Side-chain substitutions in a minibinder against a DUF2262 protein

Our target is a DUF2262 domain-containing protein from Flavobacteriaceae.

Here is its sequence: MRLFSRFKNKGNFKLSIEDFTTEKDEYEVESVSFSGDFFDKFPQVDKEESRLRKAVLITKTAIVAIFGKDVEIRFDPTEITISEEKFVNQINSKLQWIAQNEHKINSRIAKKLLDLKNDSWLEENQAKLTKEQFITAITLKSISFFEDISCELIFDDGDLFWQHEIIANLSSKNKLTDASIRG

And here is the minibinder we start from: SELMSQLKAFLEALEKMLPFFKDNKMYIESVARLKKAVDENSEEKEELLDIFKSLKKGRAQQSQRNPTIINNANVLLAAIEVLEETVRAQ

Computed backbone of the complex, before any changes:
């Protein structure tokens, strides 16, 4: 008998829809609207990000072991156009790729965010971080899956960005298309 | 100046968010510091950068619990990053 879980779990993820728990959250839909003048002065800012789109969020969640820890995975079943059984099977395949590519994912996140850390998020007299120090500090917390099997990887920032979340977008083709800070 | 115009628009957005940060002393004090700089037409680089730093630190935990606050907080964070780049380029 061999022990797979000690070094890496390339994963034979066999989740079914029954492994997911359904959560429902309700929110007030009214939000602060920033002025058109604000967005005129900050054209770099995505105006669509400020809009609250739903009063009710339904989420299916499960826990998987990945990168040597428990990670929450999530999807919104109201936005899935295929059967949930088929979608979960696609999640299983995506999780297998993610589990096999930890260093590639984390290196690409560092490539996108290391300069931001070192240029704008250092304490006074703090030394600049190396890429390997950045990679060592971040920890995958959860994964949100979308209908095309693209996903949002949500990392605990290890206080690199003062308790902001690190959000990395992985395309349906397994490309890291964006990494940013949220919070 | 263009920077002062951006600071005024940013201040207005920060003030709209004050009701959601009413127990957040660092946020409230940072908004007051920015308002003072805007009222005095002051573009002191080190003071502005310190205000932006305080805003980044003050809002993090508050914004993670309420999706309305989270969405608007992300817009404000993006604006802070633009402003930091602008101020540092001077």
């Amino acid at each position: 008998m061999r022990l797979f879980s000690r070094f890496k779990n390339k994963g034979n993820f066999k989740l079914s829809i029954e492994d997911f728990t359904t959560e429902k959250d309700e929110y007030e839909v009214e939000s602060v609207s920033f002025s058109g003048d604000f967005f005129d002065k900050f054209p770099q800012v995505d105006k669509e990000e400020s809009r609250l789109r739903k009063a009710v969020l339904i989420t299916k969640t499960a826990i998987v072991a990945i990168f040597g820890k428990d990670v929450e995975i999530r999807f919104d079943p109201t936005e899935i156009t295929i059967s949930e059984e088929k979608f979960v099977n696609q999640i299983n395949s995506k999780l297998q790729w993610i589990a096999q590519n930890e260093h590639k994912i984390n290196s690409r996140i560092a490539k996108k965010l290391l300069d931001l850390k070192n240029d704008s998020w250092l304490e006074e007299n703090q030394a600049k971080l190396t890429k390997e120090q950045f990679i060592t500090a971040i920890t995958l917390k959860s994964i949100s899956f979308f209908e095309d099997i693209s996903c949002e990887l949500i990392f605990d920032d290890g206080d690199l960005f003062w308790q902001h979340e690190i959000i990395a977008n992985l395309s349906s083709k397994n490309k890291l298309t964006d990494a940013s800070i949220r919070g | 100046s263009e920077l002062m115009s951006q600071l005024k628009a940013f201040l207005e957005a920060l003030e709209k968010m004050l009701p959601f940060f009413k127990d957040n002393k660092m946020y409230i004090e940072s908004v007051a510091r920015l308002k003072k700089a805007v009222d005095e037409n002051s573009e002191e680089k080190e003071e502005l950068l310190d205000i932006f730093k305080s805003l980044k630190k003050g809002r993090a935990q508050q914004s993670q619990r309420n999706p309305t606050i989270i969405n608007n907080a992300n817009v404000l964070l993006a604006a802070i990053e633009v402003l930091e780049e602008t101020v540092r380029a001077q």

Every structure and outcome that follows is a computed prediction, and none has been measured in an experiment.

The first trial is N71M, in helix 4 of the binder, where the asparagine only grazes target residues E49, S50, R51 and L52. The variant ranks far lower than the parent sequence, meaning our best design so far, and we set it aside. It cannot be placed reliably on the target, so we have no new contacts to inspect. Perhaps the long methionine fits poorly here, but that is a guess.

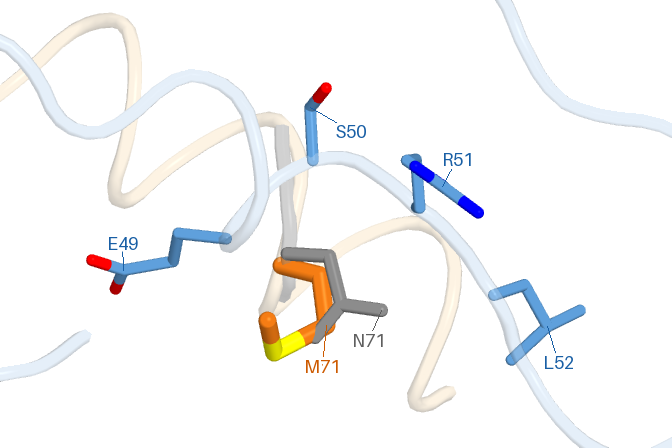
N71M is overlaid on the parent's pose, with the old side chain in gray, the new one in orange, and target residues E49, S50, R51 and L52 in blue. The close-ups each come from a single predicted structure, whose polar contacts are dashed; the description keeps to bonds found in a majority of the models.

Next we go to helix 3 for K56V. This lysine hydrogen bonds to the backbone of target S120 and lies against target W121 and W162. The variant is predicted to bind much more weakly, and the lysine stays. No dependable binding mode emerges. A lysine can lay its long chain across aromatic rings while its tip donates a hydrogen bond, and a short, branched valine probably cannot replace either contribution.

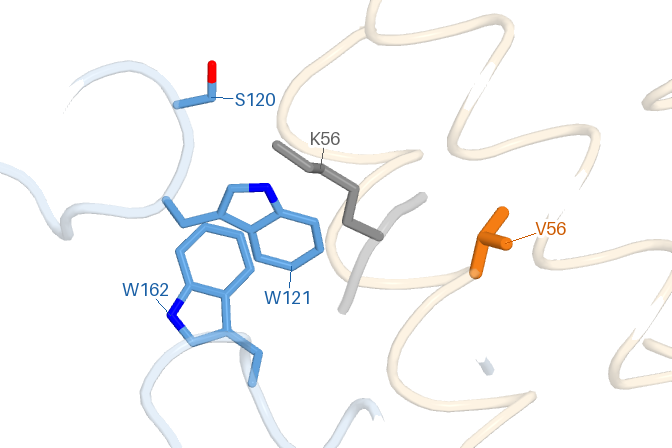
K56V is superimposed on the parent's pose, beside target S120, W121 and W162.

The third trial is P19K+R88E. Binder P19, in helix 1, has no lasting contact with the target, while R88, in helix 4, brushes target D119 and S120. The pair underperforms badly in silico and is dropped. Once more the position of the binder is uncertain. Putting an acid near target D119 could cause repulsion, and removing a proline could reshape helix 1, but we cannot tell which substitution is responsible.

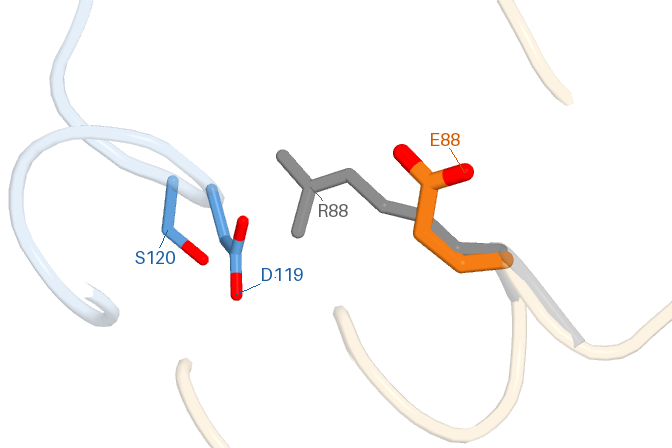
R88E is laid onto the parent's pose, near target D119 and S120.

Now we return to binder position 56 with K56F, again replacing the lysine that reaches the target's S120 backbone, W121 and W162. This variant is expected to be a much weaker binder, so the parent sequence is unchanged. There is no trustworthy complex to examine. Since both a small and a large hydrophobic side chain fare poorly, the lysine's charge, hydrogen bonding or flexibility may be what counts.

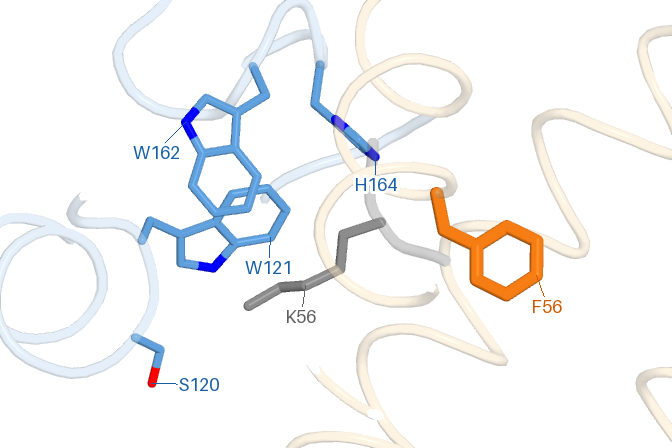
K56F is overlaid on the parent's pose, with target S120, W121, W162 and H164.

The fifth trial, P67F, replaces a helix 4 proline that rests on target Y27. It ranks about level with the parent sequence, and we keep the proline. The phenylalanine touches target Y27 and L57, and the binder shifts on the surface. Binder K57 gains a salt bridge to target D148 and a hydrogen bond to target S150, while binder R59 exchanges its hydrogen bond to the target's G183 backbone for a salt bridge with target E79. Added contacts, then, need not mean a better design.

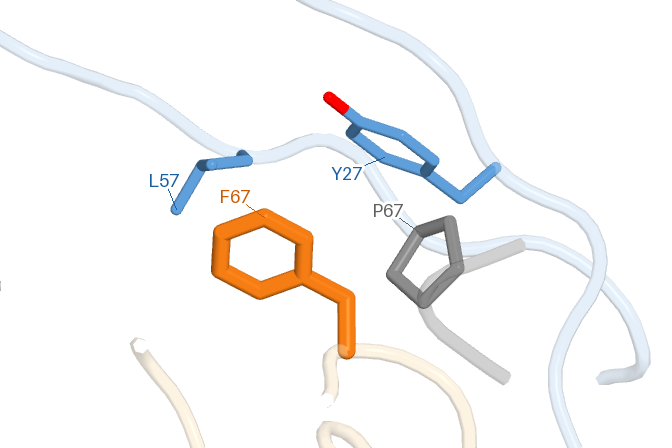
P67F is shown with target Y27 and L57.

E81R reverses a charge in helix 4, where the glutamate makes only glancing contact with target L116 and W121. The variant is predicted to bind far more tightly, and it becomes the parent sequence. Yet the arginine has no persistent partner on the target. The binder shifts, its K57 pairs with target D148, and its R59 leaves the target's G183 backbone for E79. Binder E12 also comes close to the like-charged target D37. The same salt bridges appeared with P67F and brought no benefit, so the contacts do not fully explain this gain. A more positive binder may simply suit this acidic surface.

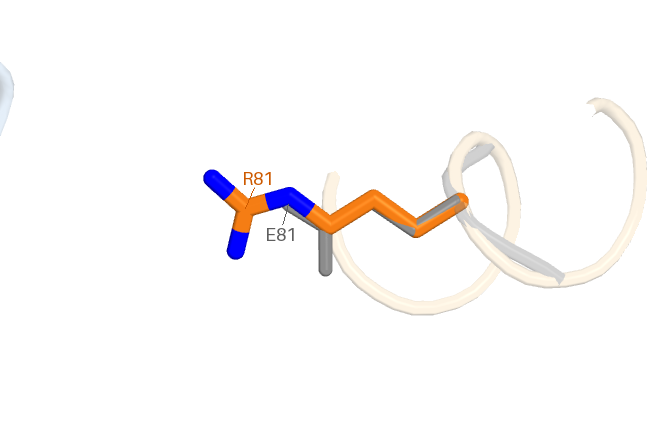
E81R is shown with the old binder laid onto the new pose, and no target residue is near enough to be drawn.

On that background we try K57H+Q61N, both in helix 3. Binder K57 has its salt bridge to target D148 and a hydrogen bond to target S150, and binder Q61 leans on target F146. The pair is inferior by the score and is not kept. The histidine retains the hydrogen bond and touches F146 but gives up the salt bridge, while the asparagine leaves F146 to hydrogen bond with target E152. Among other rearrangements, binder K53 takes over the pairing with D148, and binder Q64 loses target S144 and F146. Poorer coverage of F146 may be the cost, though neither substitution is tested alone.

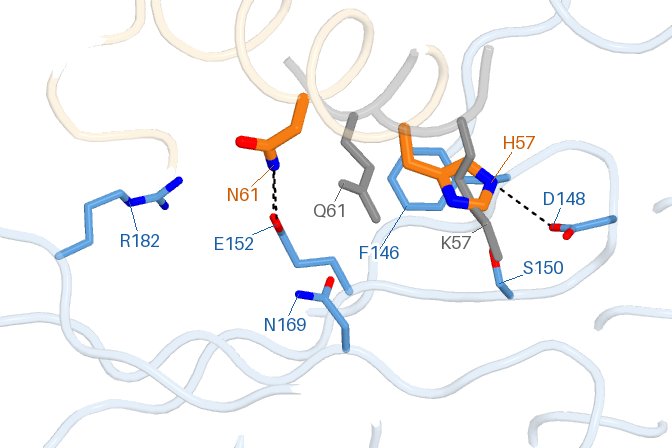
K57H+Q61N is shown among target residues including F146, D148, S150 and E152.

The eighth trial is S63V+N71V. Binder S63, in helix 3, has no regular contact with the target, and binder N71 now sits against target E49 and hydrogen bonds to the backbone of target K54. This variant outperforms the parent sequence in silico, and both substitutions are carried forward. V63 just reaches target L57, and V71 settles against target V29, S50 and L52. Binder R65 gains a hydrogen bond to target N169, although binder Q64 and N74 lose theirs to target S144 and E49. A compact valine may suit this partly nonpolar spot better than methionine did, but the background differs, and V63 may share the credit.

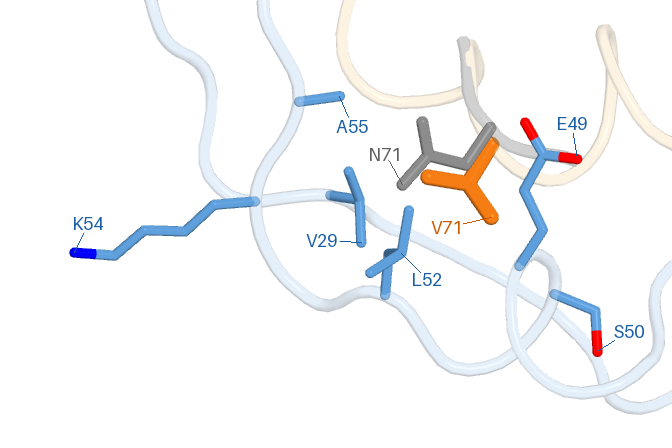
N71V is shown with target V29, E49, S50, L52, K54 and A55.

Then comes Q61V, at the helix 3 glutamine that lies on target F146. Predicted binding is essentially unchanged, so the glutamine remains. Valine also contacts F146, while binder R65 loses its packing against target E152 and its hydrogen bond to target N169. Together with the asparagine variant, this suggests that reaching F146 may matter more at position 61 than having an amide.

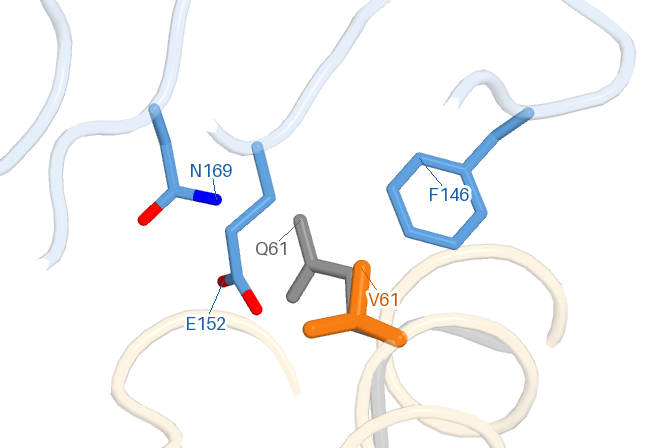
Q61V is shown near target F146, E152 and N169.

We move to helix 1 for F10L+A13M. Binder F10 rests against target F42, and binder A13 against target F34 and F38. By the score the variant is neither superior nor inferior, and it is not adopted. Both new side chains keep the same partners. Binder A9 picks up target F38 and binder R65 picks up target R182, but binder M17 loses target F34. This aromatic patch seems to accept a different hydrophobic arrangement without rewarding it.

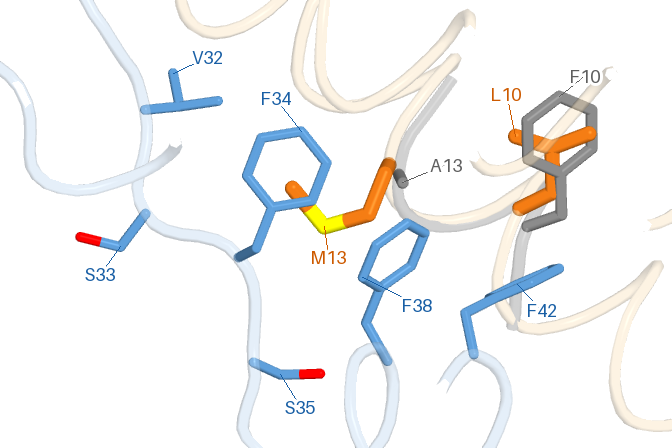
F10L+A13M is shown with target residues including F34, F38 and F42.

The eleventh trial, F10W+Q64I, changes the binder phenylalanine on target F42 and the helix 3 glutamine on target F146. It ranks far lower, and we discard it. The tryptophan still meets F42, and the isoleucine touches target S144 and F146. Among the changes elsewhere, binder T68 loses its packing against target E30, and binder R65 its hydrogen bond to target N169. Those contacts hardly account for so large a drop. Tryptophan may be too bulky, or position 64 may need a polar group near target R74 and D76.

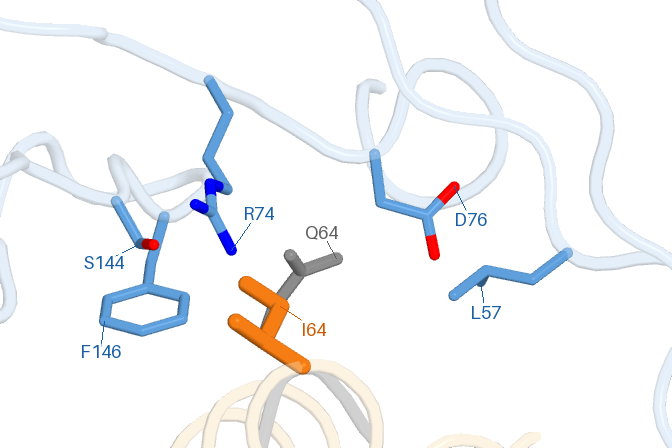
Q64I is shown with target L57, R74, D76, S144 and F146.

Now we take F10L by itself, at the same contact with target F42. The variant is expected to bind about as well as the parent sequence, which we retain. Leucine maintains the contact with F42, and binder R65 loses its hydrogen bond to target N169. Apparently position 10 does not require an aromatic ring, and the comparison implies that A13M made little difference earlier.

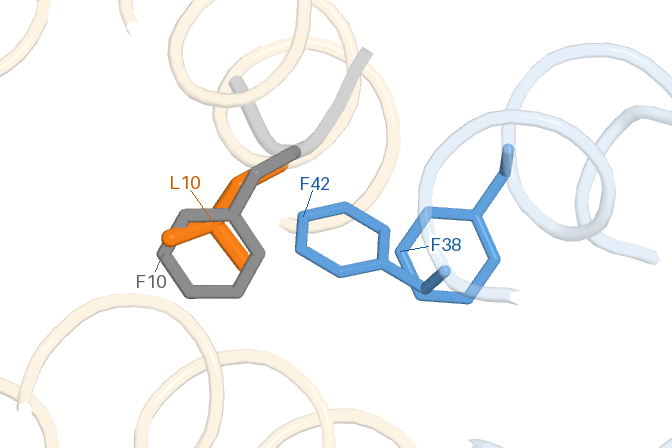
F10L is shown beside target F38 and F42.

K57I replaces the helix 3 lysine that forms a salt bridge with target D148 and a hydrogen bond with target S150. The variant is superior by the score and becomes the new parent sequence. Isoleucine lies against target F146 and D148, and in helix 2, binder K25 gains a hydrogen bond to the target's T177 backbone and a contact with target D178. An exposed salt bridge competes with water and often contributes little, so nonpolar contact with F146 may be worth more. Histidine reached F146 too, but it is more polar and came with a second substitution.

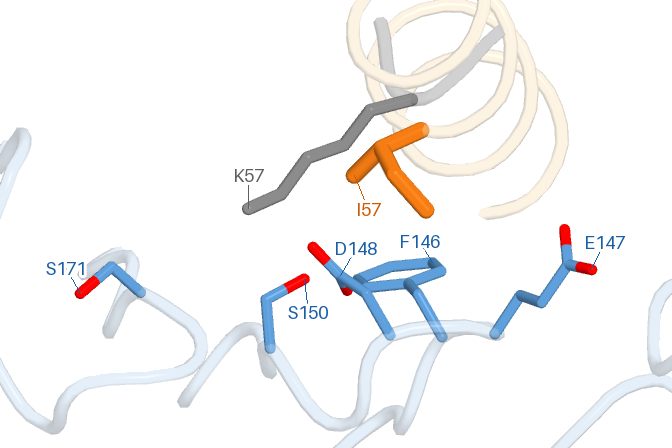
K57I is shown with target F146, E147, D148, S150 and S171.

The fourteenth trial is F10Y+R59H. Binder F10 contacts target F42, and binder R59, in helix 3, forms a salt bridge with target E79. The pair is predicted to bind more weakly and is left behind. Tyrosine stays on F42, whereas histidine makes no sustained contact with the target. Losing the salt bridge is a plausible cause, but so is placing a hydroxyl in a hydrophobic patch, and this trial cannot separate the two.

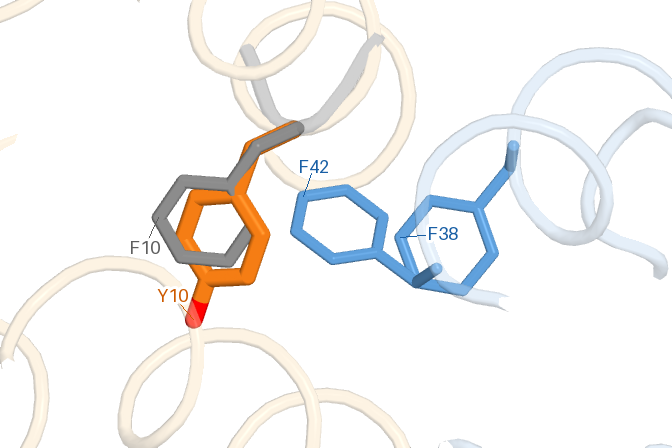
F10Y is shown next to target F38 and F42.

With L83D we change a helix 4 leucine that also sits against target F42. The variant underperforms in silico, so the leucine stays. Aspartate still touches F42, and binder Q6 loses its hydrogen bond to the backbone of target K41. The likely problem is that a carboxylate gives up water to lie beside a nonpolar ring and receives little in return.

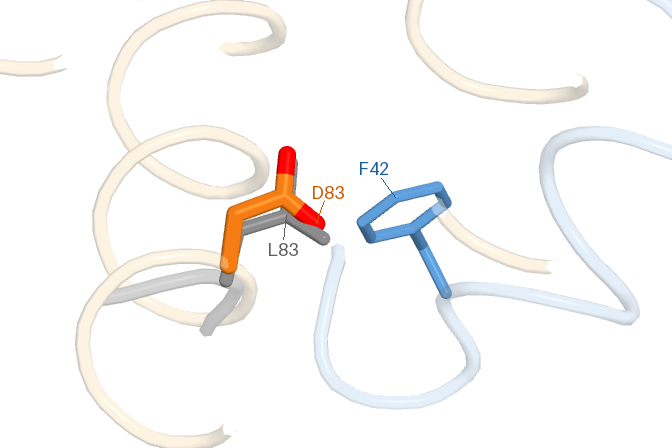
L83D is shown with target F42.

S5Q lengthens a helix 1 side chain that touches target K41. It ranks about the same as the parent sequence and is not carried forward. Glutamine touches K41 just as serine did, which suggests that the extra length finds nothing useful to do.

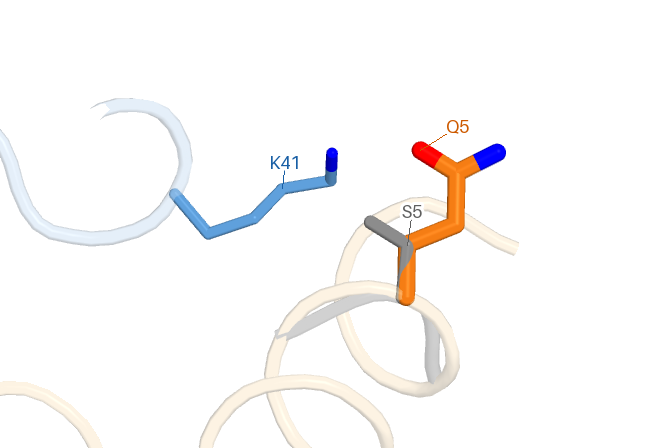
S5Q is shown beside target K41.

The best design overall is therefore K57I+S63V+N71V+E81R. It ranks far higher than the starting design, and its interface is predicted with confidence.

Here is its sequence: SELMSQLKAFLEALEKMLPFFKDNKMYIESVARLKKAVDENSEEKEELLDIFKSLKIGRAQQVQRNPTIIVNANVLLAAIRVLEETVRAQ

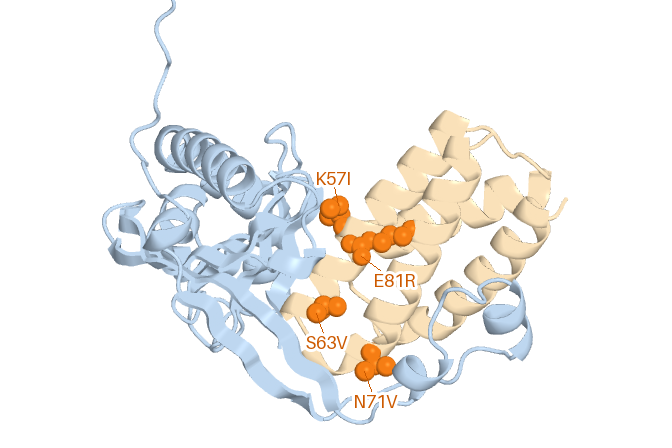
The whole final complex has the target in pale blue and the binder in pale orange, with side chains that differ from the start as orange spheres.

So what does this target want from a binder? The predictions favor hydrophobic cover for target F34, F38 and F42, supplied by binder F10, A13 and M17 in helix 1 and V75, L76, A79, V82 and L83 in helix 4. Position 10 accepts phenylalanine or leucine. Around target F146, they favor isoleucine at binder position 57, alongside A60, Q64, and either glutamine or valine at 61. They also favor valines at binder positions 63 and 71, tested as a pair, with V71 against target V29 and S50.

As for charge, arginine is strongly preferred to glutamate at binder position 81, even without a direct partner. In the final model, binder K56, R59 and R65 pair with target E147, E79 and E152, respectively.

The predictions argue against aspartate at binder position 83 and, at least in the starting background, against valine or phenylalanine at 56 and methionine at 71. They also disfavor P19K+R88E, K57H+Q61N, F10W+Q64I and F10Y+R59H, though each of those warnings applies to the pair as a whole.